Mutating a nanobody against a PqqD family protein

The target was a PqqD family protein from Actinomycetes.

Target sequence: MTDNPELSGDQVPSCRPDVRVRNVRGTFLVAVANNAFELSESAGFIWKHIDGRRSIADIARLLAGEYGIDEEAALLDTKEMFEFLAANGSVRF

Starting nanobody (numbered sequentially, not by an antibody scheme): EVQLVESGGGLVQPGGSLRLSCAASGFTLSGGDTIGWVRRAPGKGEELVARIYIKFGITYYADSVKGRFTISADISKNTAYLQMNSLRVEDTAVYYCARSEDPNIFGGDFDIWGQGTLVTVSS

Every structure and outcome here reflects a computed prediction rather than a laboratory measurement.

1. The first trial changed binder Asn104 to Ser in CDR3, where the asparagine only grazed target Asn88. Predicted affinity improved, and this design became the incumbent. Serine made equally little contact, but binder Ile105 now rested against target Asn88. The smaller residue may have helped its neighbour settle.

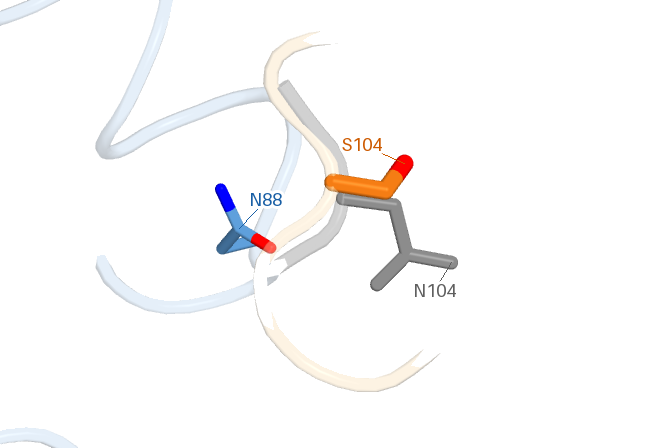
Asn104 to Ser beside target Asn88, with the old side chain gray, the new one orange and the target blue. The close-ups each come from a single predicted structure, whose polar contacts are dashed; a bond that most other predictions lack is treated as absent in the text.

2. Binder Gly32 to Arg added a side chain at a CDR1 position with no stable target contact. When it was introduced, the modelled complex was about as tight as before, and the incumbent stayed. The arginine lay against target Glu80 and formed a salt bridge with it, perhaps only repaying the cost of ordering and desolvating a long, charged side chain.

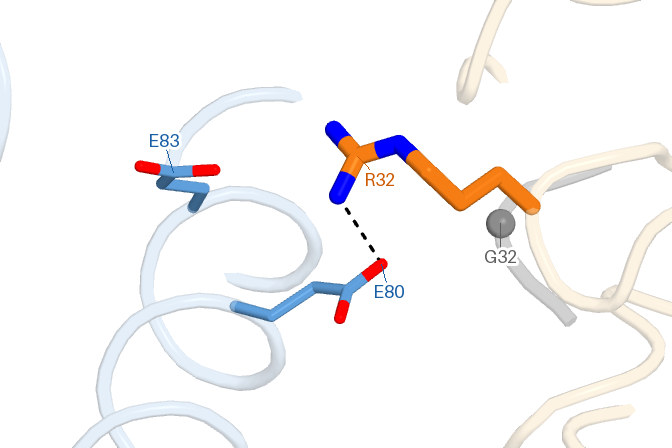
Gly32 to Arg, with target Glu80 and Glu83.

3. This trial combined binder Asp33 to Ile and Pro103 to Leu. Asp33 in CDR1 had no regular partner, while the Pro103 backbone in CDR3 hydrogen-bonded to target Asn88. The pair was predicted to bind more tightly, and both mutations were carried forward. Ile33 found no partner either, but Leu103 kept the backbone bond and reached target Ala87. Extra nonpolar contact may have helped, though this trial could not separate the mutations.

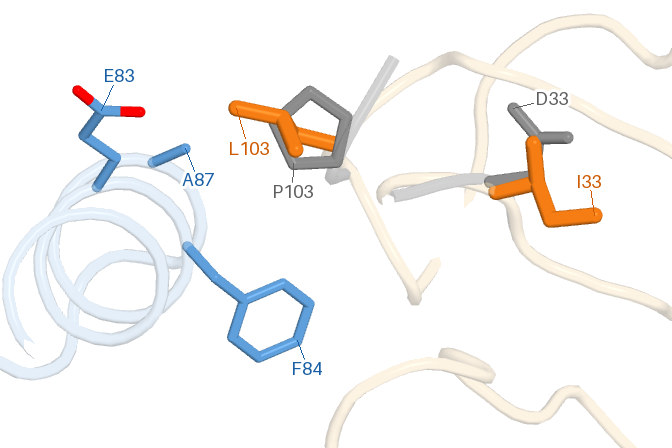
Asp33 to Ile and Pro103 to Leu, with target Glu83, Phe84 and Ala87.

4. Binder Phe56 to Ile replaced a CDR2 ring that lay against target helix residues Asp77, Glu80 and Met81, with a backbone hydrogen bond to target Ser40. Incorporating it sharply reduced predicted affinity, so it was dropped. No reliable binding arrangement emerged. A shorter, branched side chain probably could not cover the same surface.

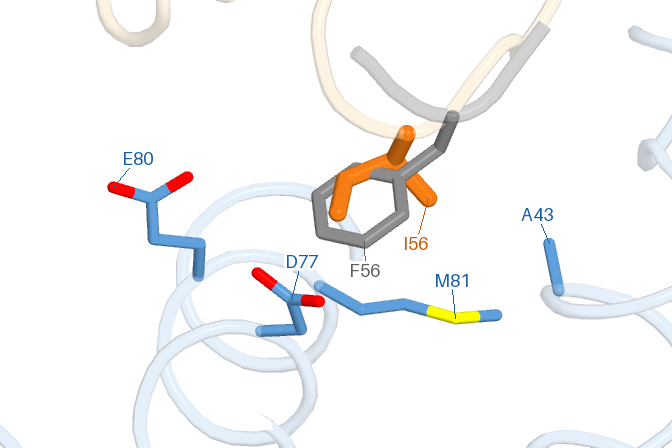
Phe56 to Ile, with target Ala43, Asp77, Glu80 and Met81.

5. Binder Tyr53 to Ile and Lys55 to Tyr came together in CDR2. Tyr53 had hydrogen-bonded to target Glu80 and leaned on target Phe84, while Lys55 formed salt bridges with target Asp77 and Glu80. Computed affinity worsened greatly, and neither was kept. The binder could not be placed with confidence. Losing the ring on Phe84, the charge facing the acidic helix, or both could have been responsible.

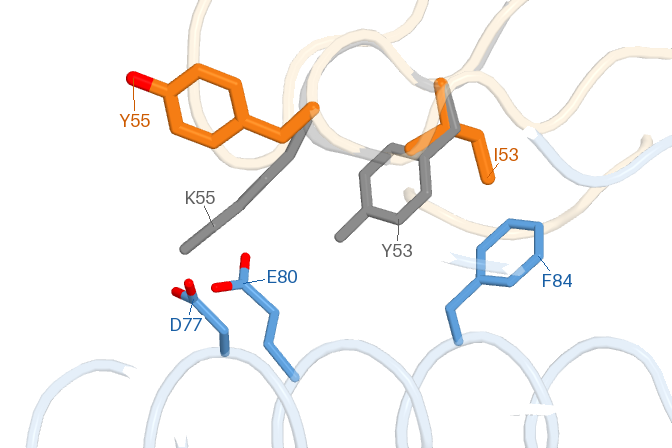
Tyr53 to Ile and Lys55 to Tyr, laid onto the earlier design's pose, with target Asp77, Glu80 and Phe84.

6. Binder Phe106 to Ser removed a CDR3 ring lying along target strand residues Asn35, Ala36 and Phe37. With serine introduced, the modelled complex was much weaker, so Phe106 stayed. Serine offered only a hydrogen bond to target Asn35, apparently a poor exchange for broad packing across the strand.

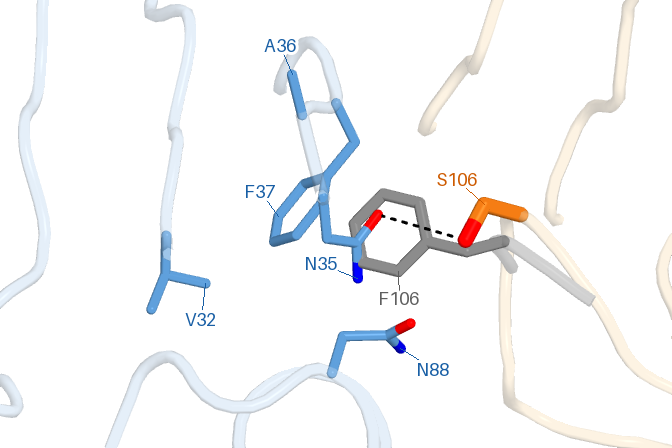
Phe106 to Ser, with target Val32, Asn35, Ala36, Phe37 and Asn88.

7. Binder Tyr53 to Lys changed, on its own, the residue touching target Glu80 and Phe84. It was predicted to leave the binder holding on far less tightly and was discarded. There was no dependable pose to inspect. Lysine could in principle pair with the glutamate, but a flexible chain was probably a poor substitute for a ring against Phe84.

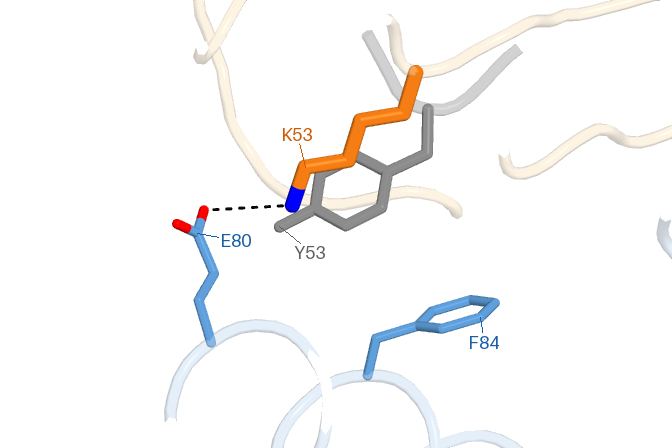
Tyr53 to Lys, with target Glu80 and Phe84.

8. Binder Ile58 to Trp enlarged a CDR2 residue nestled among target Phe37, Leu39, Ala43, Met81 and Phe84. Incorporating it cut expected affinity severely, and the incumbent stood. The prediction settled on no convincing complex. This hydrophobic pocket between strand and helices likely could not accommodate tryptophan without displacing the loop.

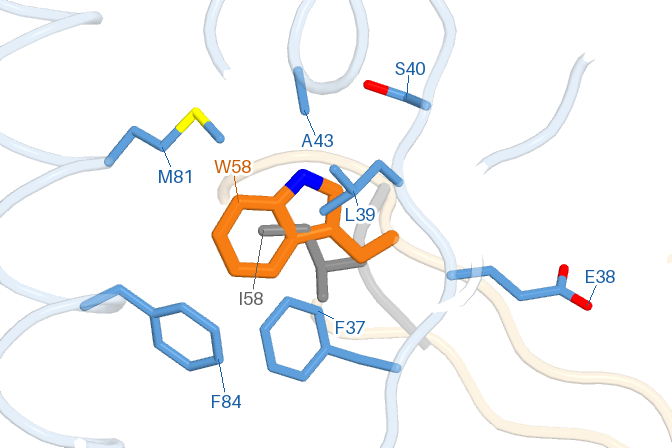
Ile58 to Trp, with target Phe37, Leu39, Ala43, Met81 and Phe84.

9. Binder Phe56 to Tyr added a hydroxyl to the ring resting on target Asp77, Glu80 and Met81. Predicted affinity fell steeply, so phenylalanine remained. The binder's placement was again uncertain, but the hydroxyl may have lacked room or a polar partner. Together with trial 4, this suggested a site suited to a flat, wholly nonpolar ring.

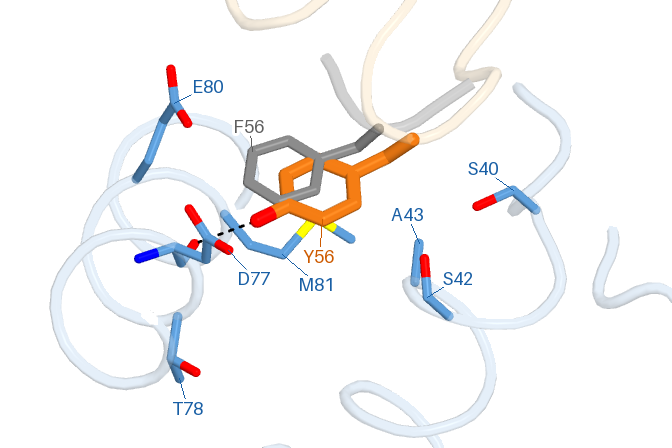
Phe56 to Tyr, with target Ala43, Asp77, Thr78, Glu80 and Met81.

10. Binder Gly32 to Arg returned, now alongside Ile33 and Leu103, with the glycine just brushing target Glu80. When it was introduced here, the computed complex was tighter, giving a new incumbent. Arg32 formed a salt bridge with target Glu83 and a hydrogen bond with target Asn4. Binder Ile105 regained packing on target Asn88, lost in trial 3, while binder Lys55, Ile58 and Leu103 stopped packing against target Glu80, Ala43 and Ala87, respectively. The intervening mutations may have steered arginine toward more useful partners than in trial 2.

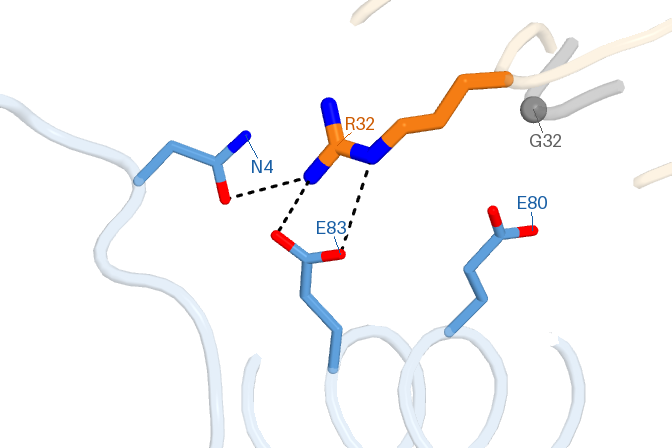
Gly32 to Arg, with target Asn4, Glu80 and Glu83.

11. Binder Tyr53 to Phe was paired with Ser104 to Leu. In this incumbent, Tyr53 sat against target Phe84 and Ser104 skimmed target Asn88. By the prediction, the pair left binding about as tight, and neither was adopted. Phe53 preserved the Phe84 contact and Leu104 reached target Ala87. The ring at 53 seemed more important than its hydroxyl, although opposing effects could have cancelled.

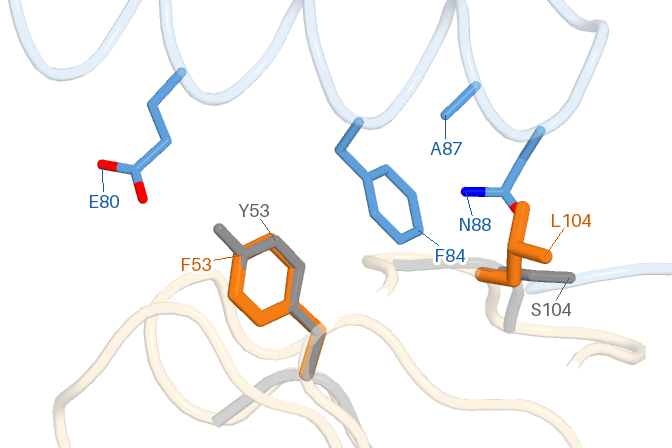
Tyr53 to Phe and Ser104 to Leu, with target Glu80, Phe84, Ala87 and Asn88.

12. Binder Leu103 to Pro restored the starting residue where leucine now contacted target Glu83 and Phe84 and made a backbone hydrogen bond to target Asn88. Incorporating it reduced predicted affinity, so leucine stayed. Proline kept the bond but packed against target Ala87 instead, and binder Ile58 regained target Ala43. This isolated a benefit of leucine, plausibly its longer reach along the helix.

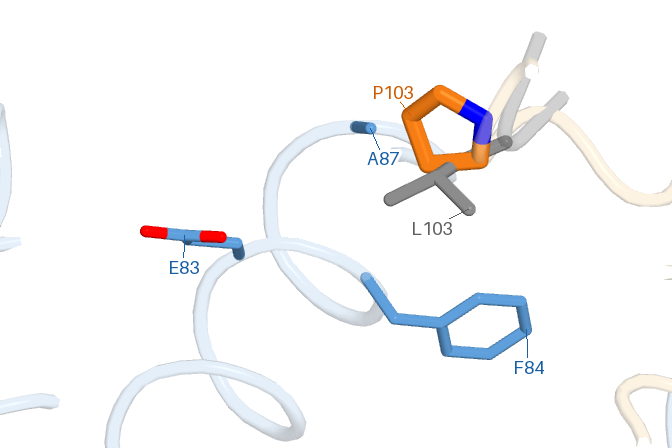
Leu103 to Pro, with target Glu83, Phe84 and Ala87.

13. Binder Ile105 to Glu altered a CDR3 residue that packed against target Phe37, Phe84 and Asn88 and hydrogen-bonded to Asn88 through its backbone. Modelled affinity worsened greatly, and the mutation was rejected. Glutamate retained only a glancing contact with Asn88, while binder Phe106 shifted from target Val32 and Asn35 toward Phe84 and Asn88. The aromatic patch probably could not compensate for burying a charge.

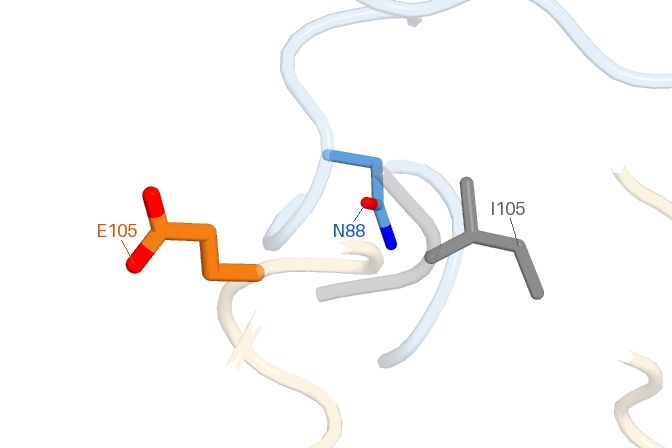
Ile105 to Glu, with the old binder laid onto the new pose beside target Asn88.

14. Binder Leu103 to Pro and Ser104 to Leu were tried together. Leu103 had engaged target Glu83, Phe84 and Asn88, while Ser104 hardly reached Asn88. With both introduced, the predicted complex was much weaker, and the incumbent held. Pro103 kept Phe84 and the backbone bond but lost Glu83, and Leu104 touched target Ala87. These contacts did not explain why the drop exceeded that for proline alone.

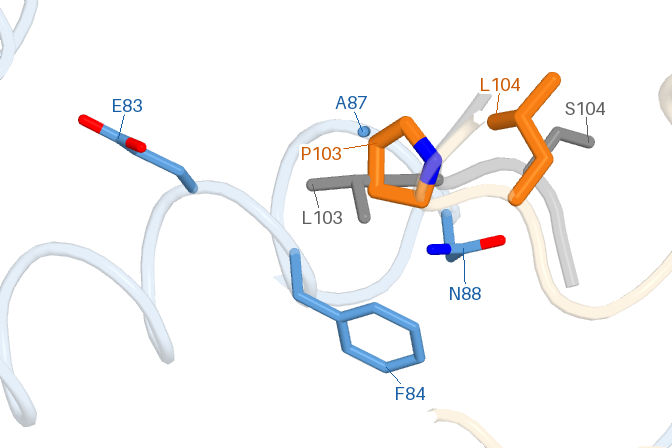
Leu103 to Pro and Ser104 to Leu, with target Glu83, Phe84, Ala87 and Asn88.

15. Binder Arg32 to Asn accompanied Leu103 to Pro. Arg32 had bonded to target Asn4 and Glu83, and Leu103 had met target Glu83, Phe84 and Asn88. The pair was expected to bind far less tightly and was set aside. Asn32 merely grazed target Glu80, while Pro103 behaved as in trial 12. Losing the arginine's interactions probably compounded the cost of proline.

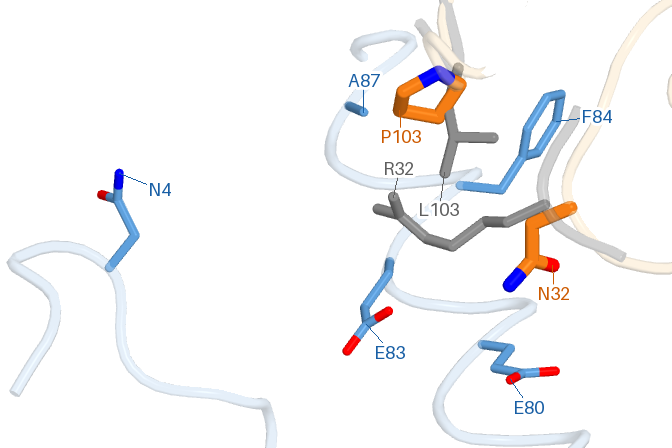
Arg32 to Asn and Leu103 to Pro, with target Asn4, Glu80, Glu83, Phe84 and Ala87.

16. Binder Ile54 to Pro changed a CDR2 residue with no persistent target contact. Incorporating it boosted predicted affinity, and it joined the incumbent. Proline itself scarcely reached target Glu41, but binder Tyr53 regained its hydrogen bond to target Glu80, and binder Lys55 packed against that glutamate again. Binder Phe56 traded its bond to target Ser40 for a backbone-to-backbone bond with target Ala43, while binder Tyr60 left target Asn35. Proline may have held CDR2 in a shape that positioned its neighbours better.

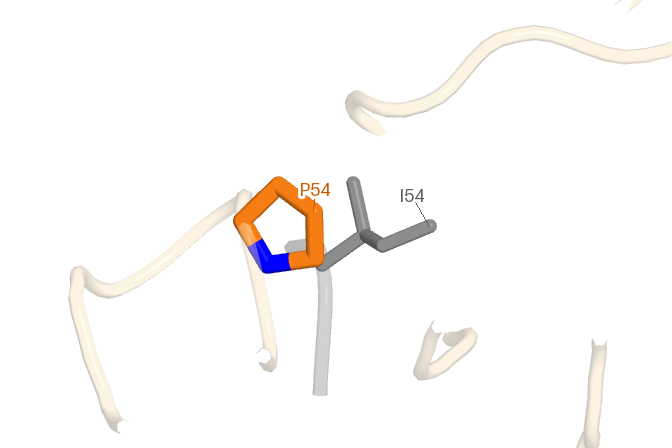
Ile54 to Pro, with no target residue near enough to be drawn.

17. Binder Ile58 to Phe revisited the pocket of target Phe37, Leu39, Ala43, Met81 and Phe84. Computed affinity dropped heavily, so isoleucine stayed. The ring kept those contacts and added target Leu85. However, binder Lys55 lost its salt bridge to target Asp77, and binder Phe56 and Gly57 lost their main-chain pairing with target Ala43 and Ser40, although Phe56 recovered its Ser40 bond. As with tryptophan, the extra bulk probably pushed the loop out of position.

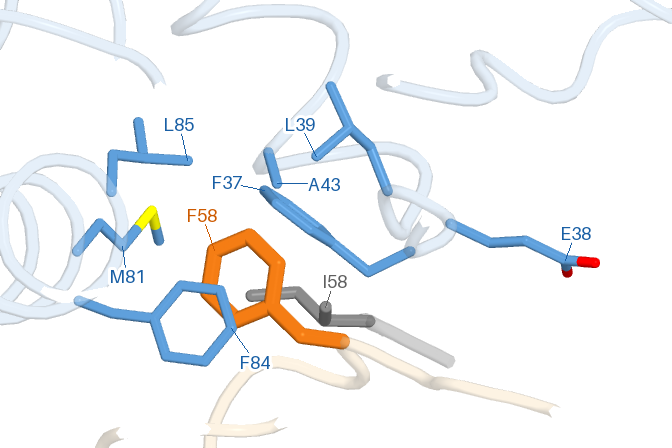
Ile58 to Phe, with target Phe37, Leu39, Ala43, Met81, Phe84 and Leu85.

18. Binder Tyr53 to Lys came with Ile105 to Val. Tyr53 had contacted target Glu80 and Phe84, and Ile105 target Phe37, Phe84 and Asn88. When both were introduced, the modelled complex was far weaker, and neither was retained. Lys53 still touched Phe84, and it and binder Arg32 formed salt bridges with Glu80, but Val105 no longer reached Phe37. Charge pairing apparently could not replace aromatic and aliphatic packing. Since lysine alone had fared badly in trial 7, valine's share remained unclear.

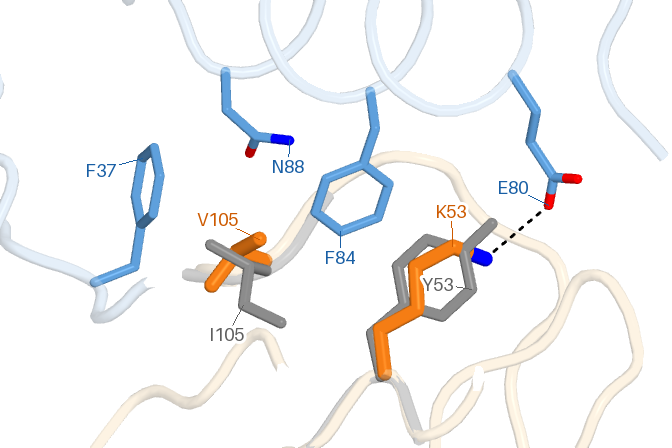
Tyr53 to Lys and Ile105 to Val, with target Phe37, Glu80, Phe84 and Asn88.

19. Binder Arg32 to Tyr replaced a residue lying against target Glu80 and salt-bridged to target Glu83. It was predicted to leave binding about as tight, and the incumbent remained. Tyrosine hydrogen-bonded to target Asp77 and packed against Asp77 and Glu80. Binder Lys55 gave up Glu80 for new contacts with target Asp77 and Ser42, and binder Ile58 lost target Phe37. Gains and losses seemingly balanced, suggesting that position 32 did not strictly need a charge.

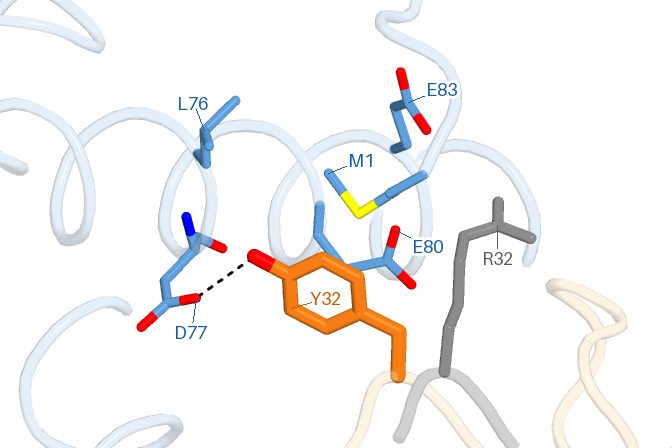
Arg32 to Tyr, with target Met1, Leu76, Asp77, Glu80 and Glu83.

The best design was the incumbent from trial 16, carrying Gly32 to Arg, Asp33 to Ile, Ile54 to Pro, Pro103 to Leu and Asn104 to Ser. It was predicted to bind far better than the start, with a confidently modelled interface.

Final sequence: EVQLVESGGGLVQPGGSLRLSCAASGFTLSGRITIGWVRRAPGKGEELVARIYPKFGITYYADSVKGRFTISADISKNTAYLQMNSLRVEDTAVYYCARSEDLSIFGGDFDIWGQGTLVTVSS

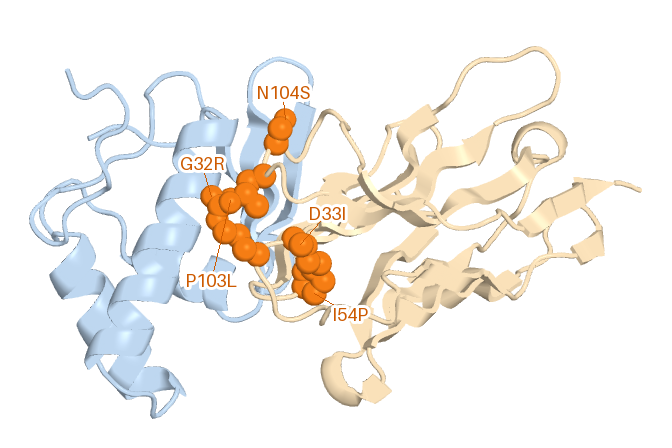
The final complex, with the target pale blue, the binder pale orange and the side chains that differ from the start as orange spheres.

The predictions favored a closely fitted hydrophobic core. In the binder's CDR2, that meant isoleucine at 58 in the pocket between target strand and helices, phenylalanine at 56 against target Met81, and an aromatic ring at 53 against target Phe84. In CDR3, it meant leucine over proline at 103, nonpolar Ile105 on target Phe37 and Phe84, and Phe106 along the target strand. Hydrogen bonds from the binder backbone to target Glu38, Ser40, Ala43 and Asn88 surrounded this core, and binder Pro54 and Ser104 seemed to help indirectly.

Facing target Asp77, Glu80 and Glu83, the favored design kept binder Lys55, which was never mutated alone, and did about equally well with arginine or tyrosine at 32. The predictions disfavored bulky aromatics at 58, isoleucine or tyrosine at 56, lysine at 53, glutamate at 105 and serine at 106, even where the replacement made new contacts of its own.